# Fitting a nanobody to a patch of charges, leucines and prolines

How does a binder cover a greasy patch when charged side chains line its rim? Burying nonpolar surface pays, but taking water away from an unpaired charge is costly. Our target, a DUF167 domain-containing protein from an unclassified Minwuia, poses this problem with leucines, valines and prolines set among arginines and acids.

Target sequence: MLLHLHVSPGASRSRVEDWRTDPDGTQRLRVRVAAPPEKGKANRAVIRLLADVLNVAPRDIEVVRGEISRAKTVQIAGAEAELRRLLPPQPPSGAQ

Starting nanobody: QVQLVESGGGLVQPGRSLRLSCAASGYTFSRDVDAWYRQAPGKQRELVASIGPLDMTNYADSVKGRFTISRDNGKNTVYLQMNSLKPEDTAVYYCNVGNRDYWGQGTQVTVSS

Every structure and binding outcome here is a computer prediction, not a measurement. Residues are numbered sequentially along each chain, without an antibody scheme, and belong to the nanobody unless assigned to the target. Each mutant is built on the working design, the best so far.

## 1. Positions 50, 58 and 99

Ser50 rests on target Pro89, Asn58 hydrogen-bonds to the backbone of target Glu17 and Asp18, and Asn99 to that of target Arg84 and Leu87. What follows from Ser50 to Phe, Asn58 to Glu and Asn99 to Gly?

Predicted affinity falls, and we keep the starting design. No reliable complex emerges, though Glu58 may be repelled by the two target acids.

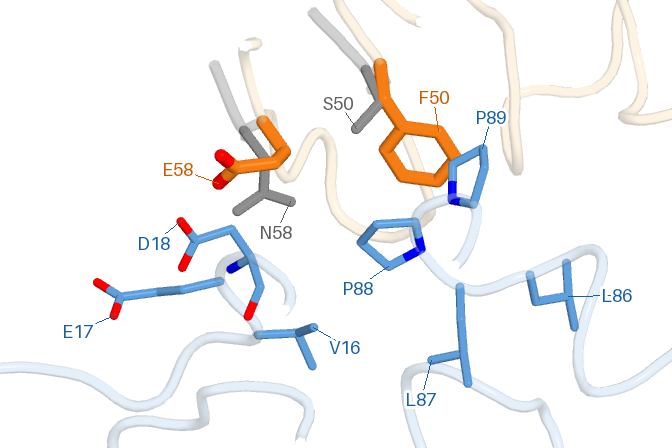
Asn58 to Glu and Ser50 to Phe near target Glu17, Asp18 and Pro89, with old side chains gray, new ones orange and target residues blue. Here and below, any dashes link polar atoms that lie close in one sampled model; a bond that most other predictions lack is treated as absent in the text.

## 2. Positions 34 and 101

Neither Asp34 nor Asp101 touches the target steadily. Do Asp34 to Asn and Asp101 to Glu matter?

The pair is predicted to be harmless but no improvement, and is not adopted. Glu101 forms a salt bridge and Tyr27 a hydrogen bond with target Arg85, while Asn99 loses its bond to target Leu87. Perhaps gains and loss cancel.

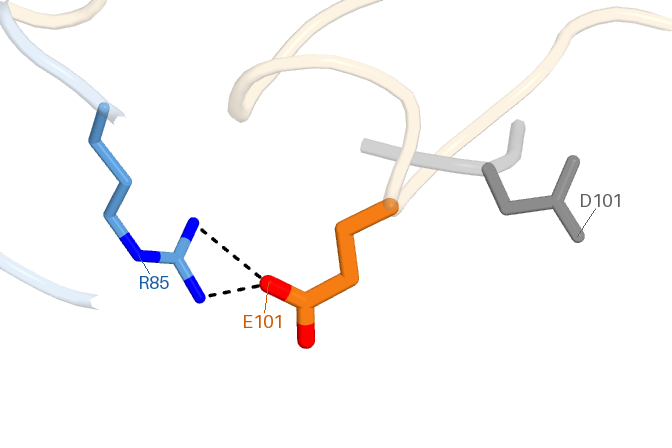
Asp101 to Glu beside target Arg85.

## 3. Positions 32, 59, 98 and 99

Asp32 lies against target Arg85, Gly98 grazes it, Tyr59 has no steady partner, and Asn99 bonds to target backbone. What about Asp32 to Ala, Tyr59 to Phe, Gly98 to Arg and Asn99 to Ser?

The calculation strongly disfavors this mutant and cannot place it reliably. Arg98 might repel target Arg85, and serine may be too short for asparagine's bonds.

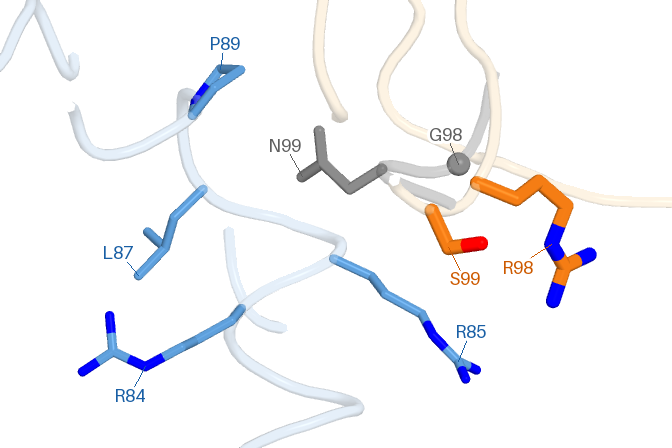
Asn99 to Ser and Gly98 to Arg, overlaid on the working design near target Arg84, Arg85 and Leu87.

## 4. Positions 54 and 100

Leu54 brushes target Asp52 and Val53, while Arg100 sits near the like charge of target Arg85. How do Leu54 to Ser and Arg100 to Leu fare?

They are predicted to be very damaging, with no dependable structure to inspect. The old contacts do little to explain so large a loss.

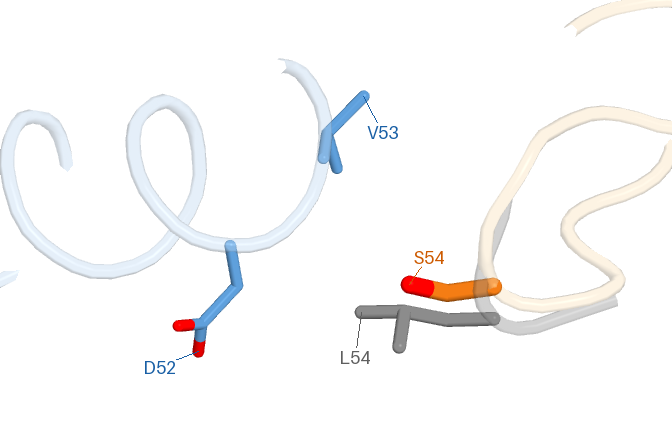
Leu54 to Ser, overlaid on the working design near target Asp52 and Val53.

## 5. Positions 31, 53 and 98

Arg31 hydrogen-bonds to the backbone of target Asp52 and Val53, Pro53 nestles against target Val53 and Leu86, and Gly98 skims target Arg85. What if we change Arg31 to Ser, Pro53 to Leu and Gly98 to Ser?

Predicted affinity falls sharply, and the binding geometry becomes uncertain. Proline restricts its backbone, so replacing it could unsettle the CDR2 loop, although the other mutations may contribute.

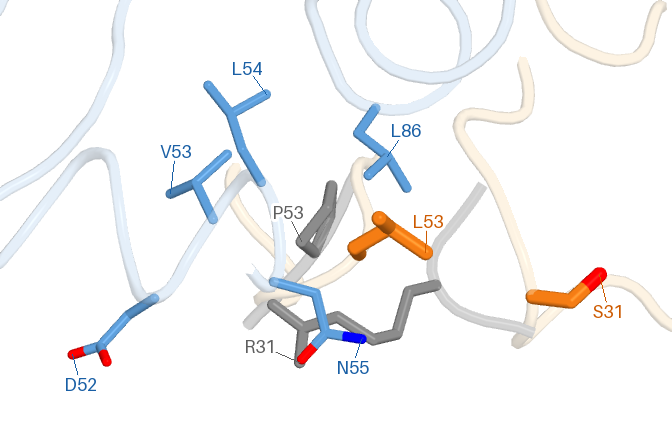
Pro53 to Leu and Arg31 to Ser, overlaid on the working design near target Asp52, Val53 and Leu86.

## 6. Positions 33, 53 and 100

Val33 shares a backbone hydrogen bond with target Arg85 and touches target Arg85, Leu86, Leu87 and Pro89. Pro53 also meets target Leu86, and Arg100 neighbors target Arg85. What do Val33 to Asp, Pro53 to Leu and Arg100 to Glu do?

The combination is predicted to be very harmful and yields no convincing complex. Burying Asp33 among nonpolar groups may cost more than any attraction Glu100 offers.

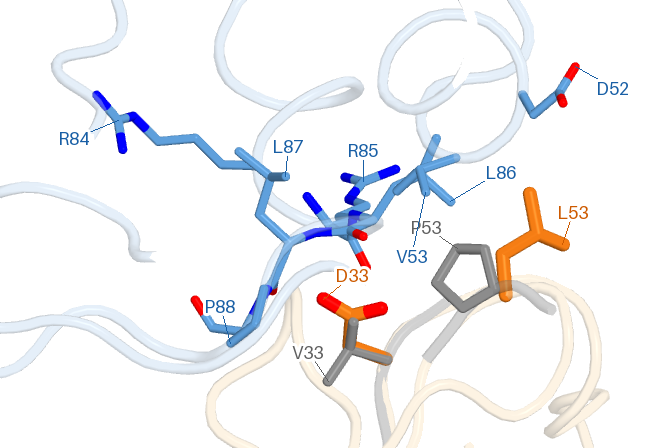
Val33 to Asp and Pro53 to Leu, overlaid on the working design near target Val53, Arg85 and Leu86.

## 7. Positions 33, 50, 56 and 58

Val33 and Ser50 share target Pro89, Met56 covers target Arg15, Val16 and Val53, and Asn58 lies on target Glu17. Where do Val33 to Tyr, Ser50 to Leu, Met56 to Phe and Asn58 to Tyr take us?

Predicted affinity drops steeply, leaving no trustworthy arrangement. Every replacement enlarges a residue already in contact, so crowding is plausible.

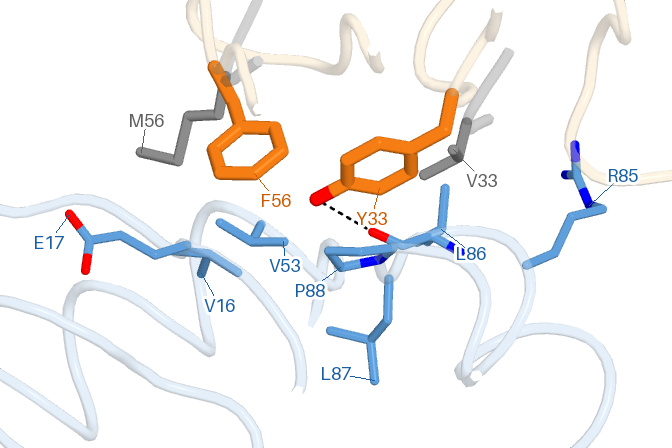
Val33 to Tyr and Met56 to Phe near target Val16, Val53 and Leu86.

## 8. Positions 50 and 57

Ser50 touches target Pro89, and the backbone of Thr57 hydrogen-bonds to target Arg15. What would you expect from Ser50 to Arg and Thr57 to Ser?

This pair is heavily disfavored by the calculation, and its placement is unclear. Serine could still make the backbone bond, so suspicion falls on the long, charged Arg50.

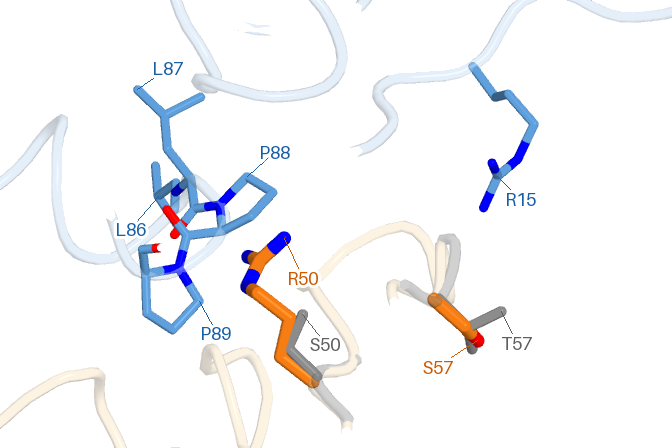
Ser50 to Arg and Thr57 to Ser, overlaid on the working design near target Arg15 and Pro89.

## 9. Positions 53, 56 and 58

Pro53 and Met56 both lean on target Val53, while Asn58 bonds to the target's acidic strand. How will Pro53 to Met, Met56 to Val and Asn58 to Phe perform?

They are predicted to be severely damaging, with no well-defined complex. All three newcomers are nonpolar, suggesting that shape and reach matter as well as greasiness.

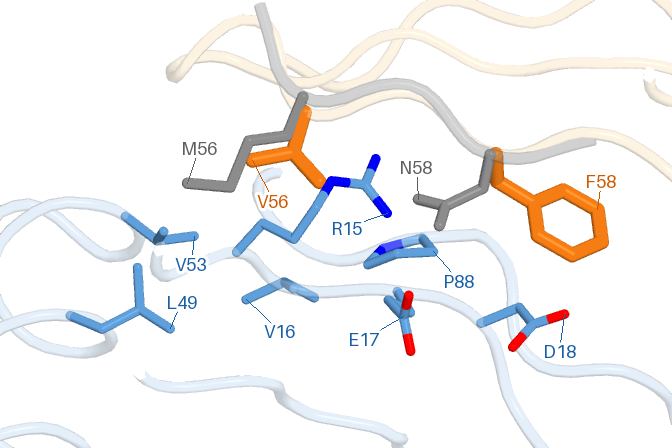
Met56 to Val and Asn58 to Phe, overlaid on the working design near target Val16, Glu17 and Val53.

## 10. Positions 53, 58 and 100

Recall Pro53 on target Val53 and Leu86, Asn58 at target Glu17 and Asp18, and Arg100 near target Arg85. What comes of Pro53 to Ile, Asn58 to Asp and Arg100 to Phe?

Predicted affinity falls a long way, so the start remains our working design. No credible structure results, but aspartate lacks asparagine's side-chain hydrogen-bond donor and probably repels the target acids.

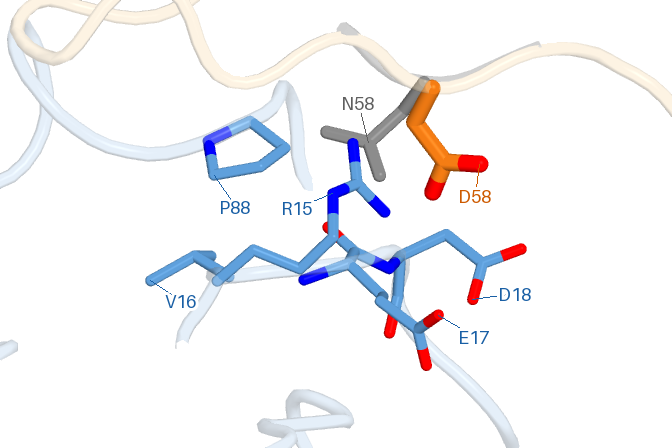
Asn58 to Asp, overlaid on the working design near target Glu17 and Asp18.

## 11. Positions 32, 52, 58 and 101

Asp32 touches target Arg85 and Asn58 bonds to the target's acidic strand, while Gly52 and Asp101 lack steady partners. What about Asp32 to Val, Gly52 to Ile, Asn58 to Val and Asp101 to Glu?

This mutant is predicted to be advantageous and becomes the working design. Ile52 reaches target Val16 and Pro88, Val58 lies against target Glu17, Asp18 and Pro88, and Tyr37 meets target Pro89. Val32 and Glu101 make no lasting contact. The added packing may outweigh hydrogen bonds lost at positions 31, 33 and 58, though no single mutation can take the credit.

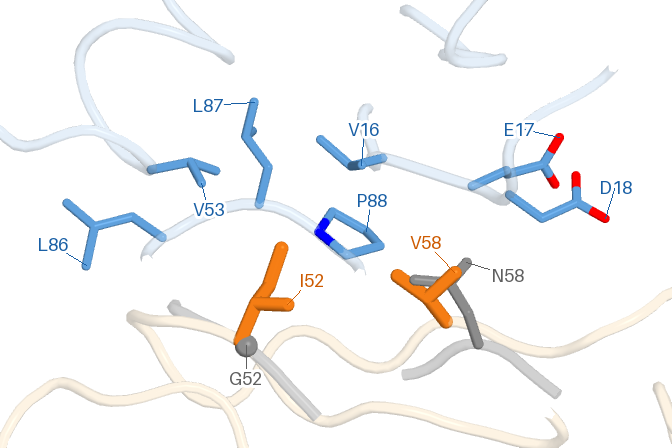
Asn58 to Val and Gly52 to Ile near target Val16, Glu17, Asp18 and Pro88.

## 12. Positions 28, 29 and 54

Thr28 and Phe29 have no steady hold on the target, and Leu54 now rests on target Asp52. What happens with Thr28 to Asp, Phe29 to Ile and Leu54 to Met?

Predicted affinity rises greatly, and all three are carried forward. Met54 spans target Asp52 and Val53, Asn99 gains hydrogen bonding with target Arg85, and Val33 trades target Pro89 for target Leu87. Flexible methionine may fit the target helix better, while Asp28 and Ile29, still without partners, could act through loop shape.

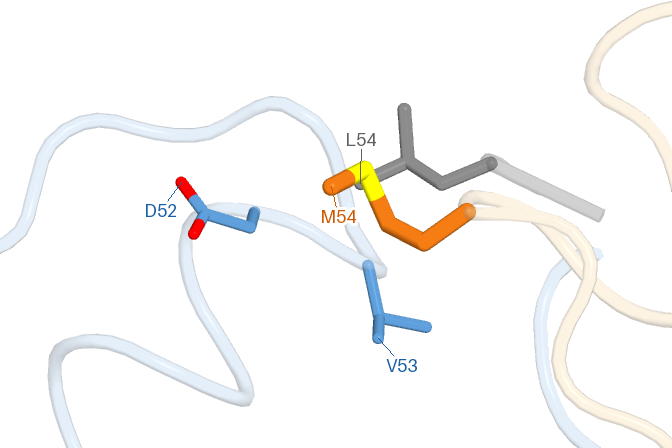
Leu54 to Met beside target Asp52 and Val53.

## 13. Positions 33, 98 and 100

Val33 contacts target Leu86 and Leu87, and Gly98 grazes target Arg85. Arg100 now lies against that arginine and forms a salt bridge with target Glu82. How do Val33 to Leu, Gly98 to Ser and Arg100 to Tyr compare?

They are predicted to be very harmful and are dropped. Leu33 moves onto target Pro88 and Pro89, with a backbone bond to target Arg85, while Ser98 and Tyr100 make only glancing contacts. Losing Arg100's salt bridge and Asn99's bonding to target Arg85 may outweigh the gains, which include a Glu101 salt bridge to that arginine.

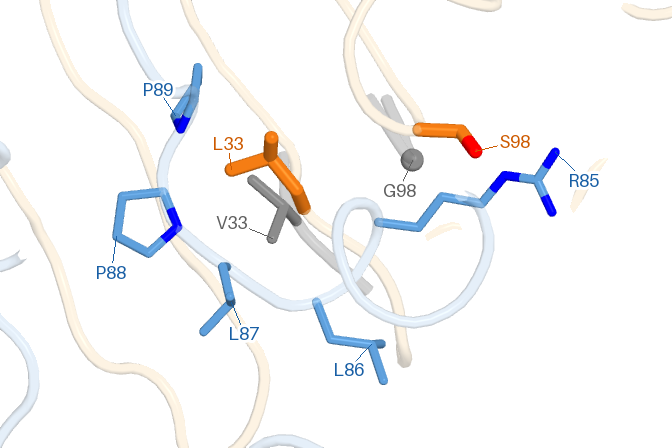
Val33 to Leu and Gly98 to Ser along target Arg85 through Pro89.

## 14. Positions 31, 52, 54 and 57

Arg31 skims target Leu86, Ile52 meets target Val16 and Pro88, Met54 covers target Asp52 and Val53, and Thr57 bonds to target Arg15. What follows from Arg31 to Met, Ile52 to Thr, Met54 to Phe and Thr57 to Asp?

The calculation strongly disfavors the set, and we leave it behind. Lacking a reliable complex, we can only infer that Thr52 gives up nonpolar packing or that the rigid Phe54 ring fits poorly.

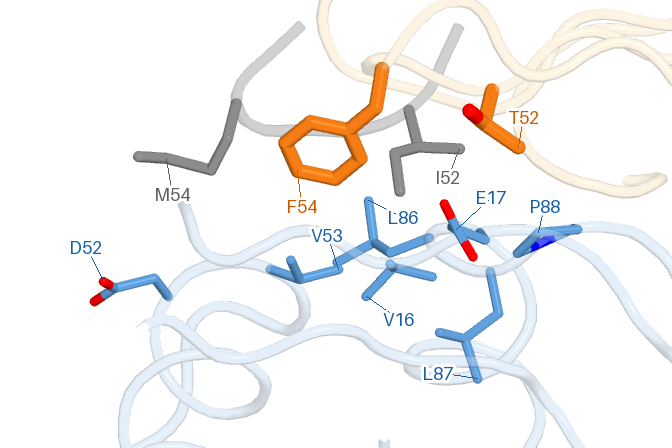
Ile52 to Thr and Met54 to Phe near target Val16, Asp52, Val53 and Pro88.

## 15. Positions 34 and 57

Asp34 has no steady partner, and Thr57 holds target Arg15 through a backbone hydrogen bond. What do Asp34 to Asn and Thr57 to Asp bring?

The pair is predicted to be helpful and joins the working design. Asp57 keeps the bond and adds a salt bridge to target Arg15, a likely source of the gain, although Asn34, still without a partner, may help indirectly. Val32 and Val33 settle against target Arg85, while some packing is lost at positions 33, 52 and 53. Notice that Asp57 also appears in the previous mutant, so a disfavored set does not condemn each member.

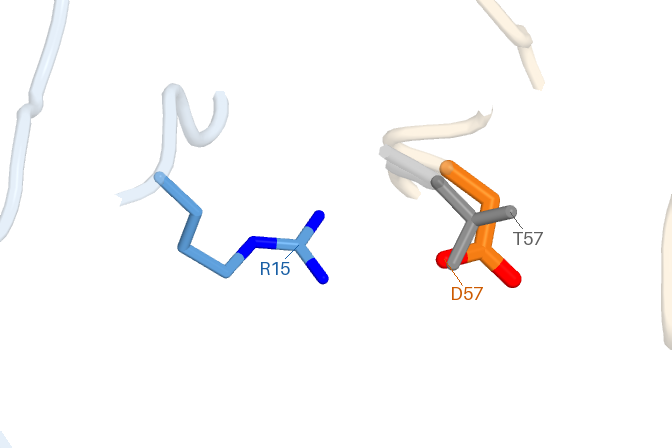
Thr57 to Asp beside target Arg15.

## 16. Positions 32 and 33

Both valines touch target Arg85, and Val33 also bonds to its backbone and contacts target Leu87 and Pro89. What about Val32 to Ala and Val33 to Leu?

Predicted affinity falls sharply, so the valines stay. Ala32 scarcely reaches the target, and Leu33 keeps the backbone bond but lies on target Pro88 and Pro89. The nanobody shifts, losing contacts at Ser50, Ile52 and Asn99, perhaps because leucine is too large here.

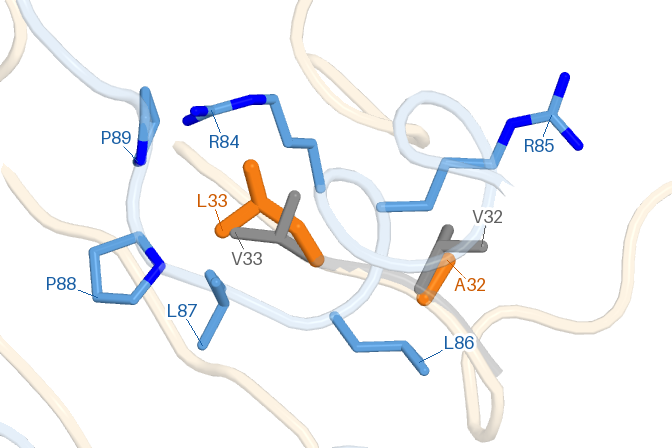
Val33 to Leu and Val32 to Ala along target Arg84 through Pro89.

## What does this target want?

Mutant 15 is the overall best, with predicted binding far better than the start. It combines the mutations of mutants 11, 12 and 15.

Final sequence: QVQLVESGGGLVQPGRSLRLSCAASGYDISRVVNAWYRQAPGKQRELVASIIPMDMDVYADSVKGRFTISRDNGKNTVYLQMNSLKPEDTAVYYCNVGNREYWGQGTQVTVSS

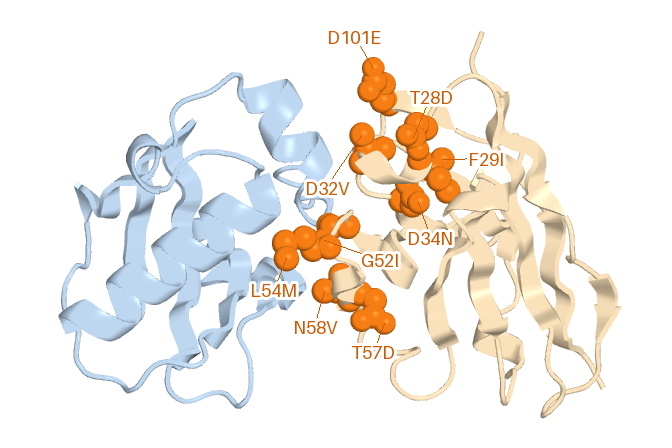
The final complex, with the target pale blue, the nanobody pale orange and side chains that differ from the start as orange spheres.

The predictions favor a closely fitted nonpolar center. Val32 and Val33 meet target Arg85, with Val33 adding a backbone hydrogen bond and reaching target Leu87 and Pro89. Ile52 and Pro53 share target Leu86, flexible Met54 and Met56 cover target Val53, and compact, uncharged Val58 lies between target Pro88 and the acidic strand. Leu47 and small Ser50 rest on target Pro89.

At the rim, they favor acids facing arginines, Asp57 with target Arg15 and Glu101 with target Arg85, while retaining Asn99 against target Arg84 and Arg100 bonded to the backbone of target Gln90.

They disfavor mutants that enlarge positions 33 or 50, put an acid at 33, put an acid or aromatic ring at 58, or replace Pro53, Gly98, Asn99 or Arg100. Because those mutations always come in groups, each is a reason for caution rather than an isolated effect.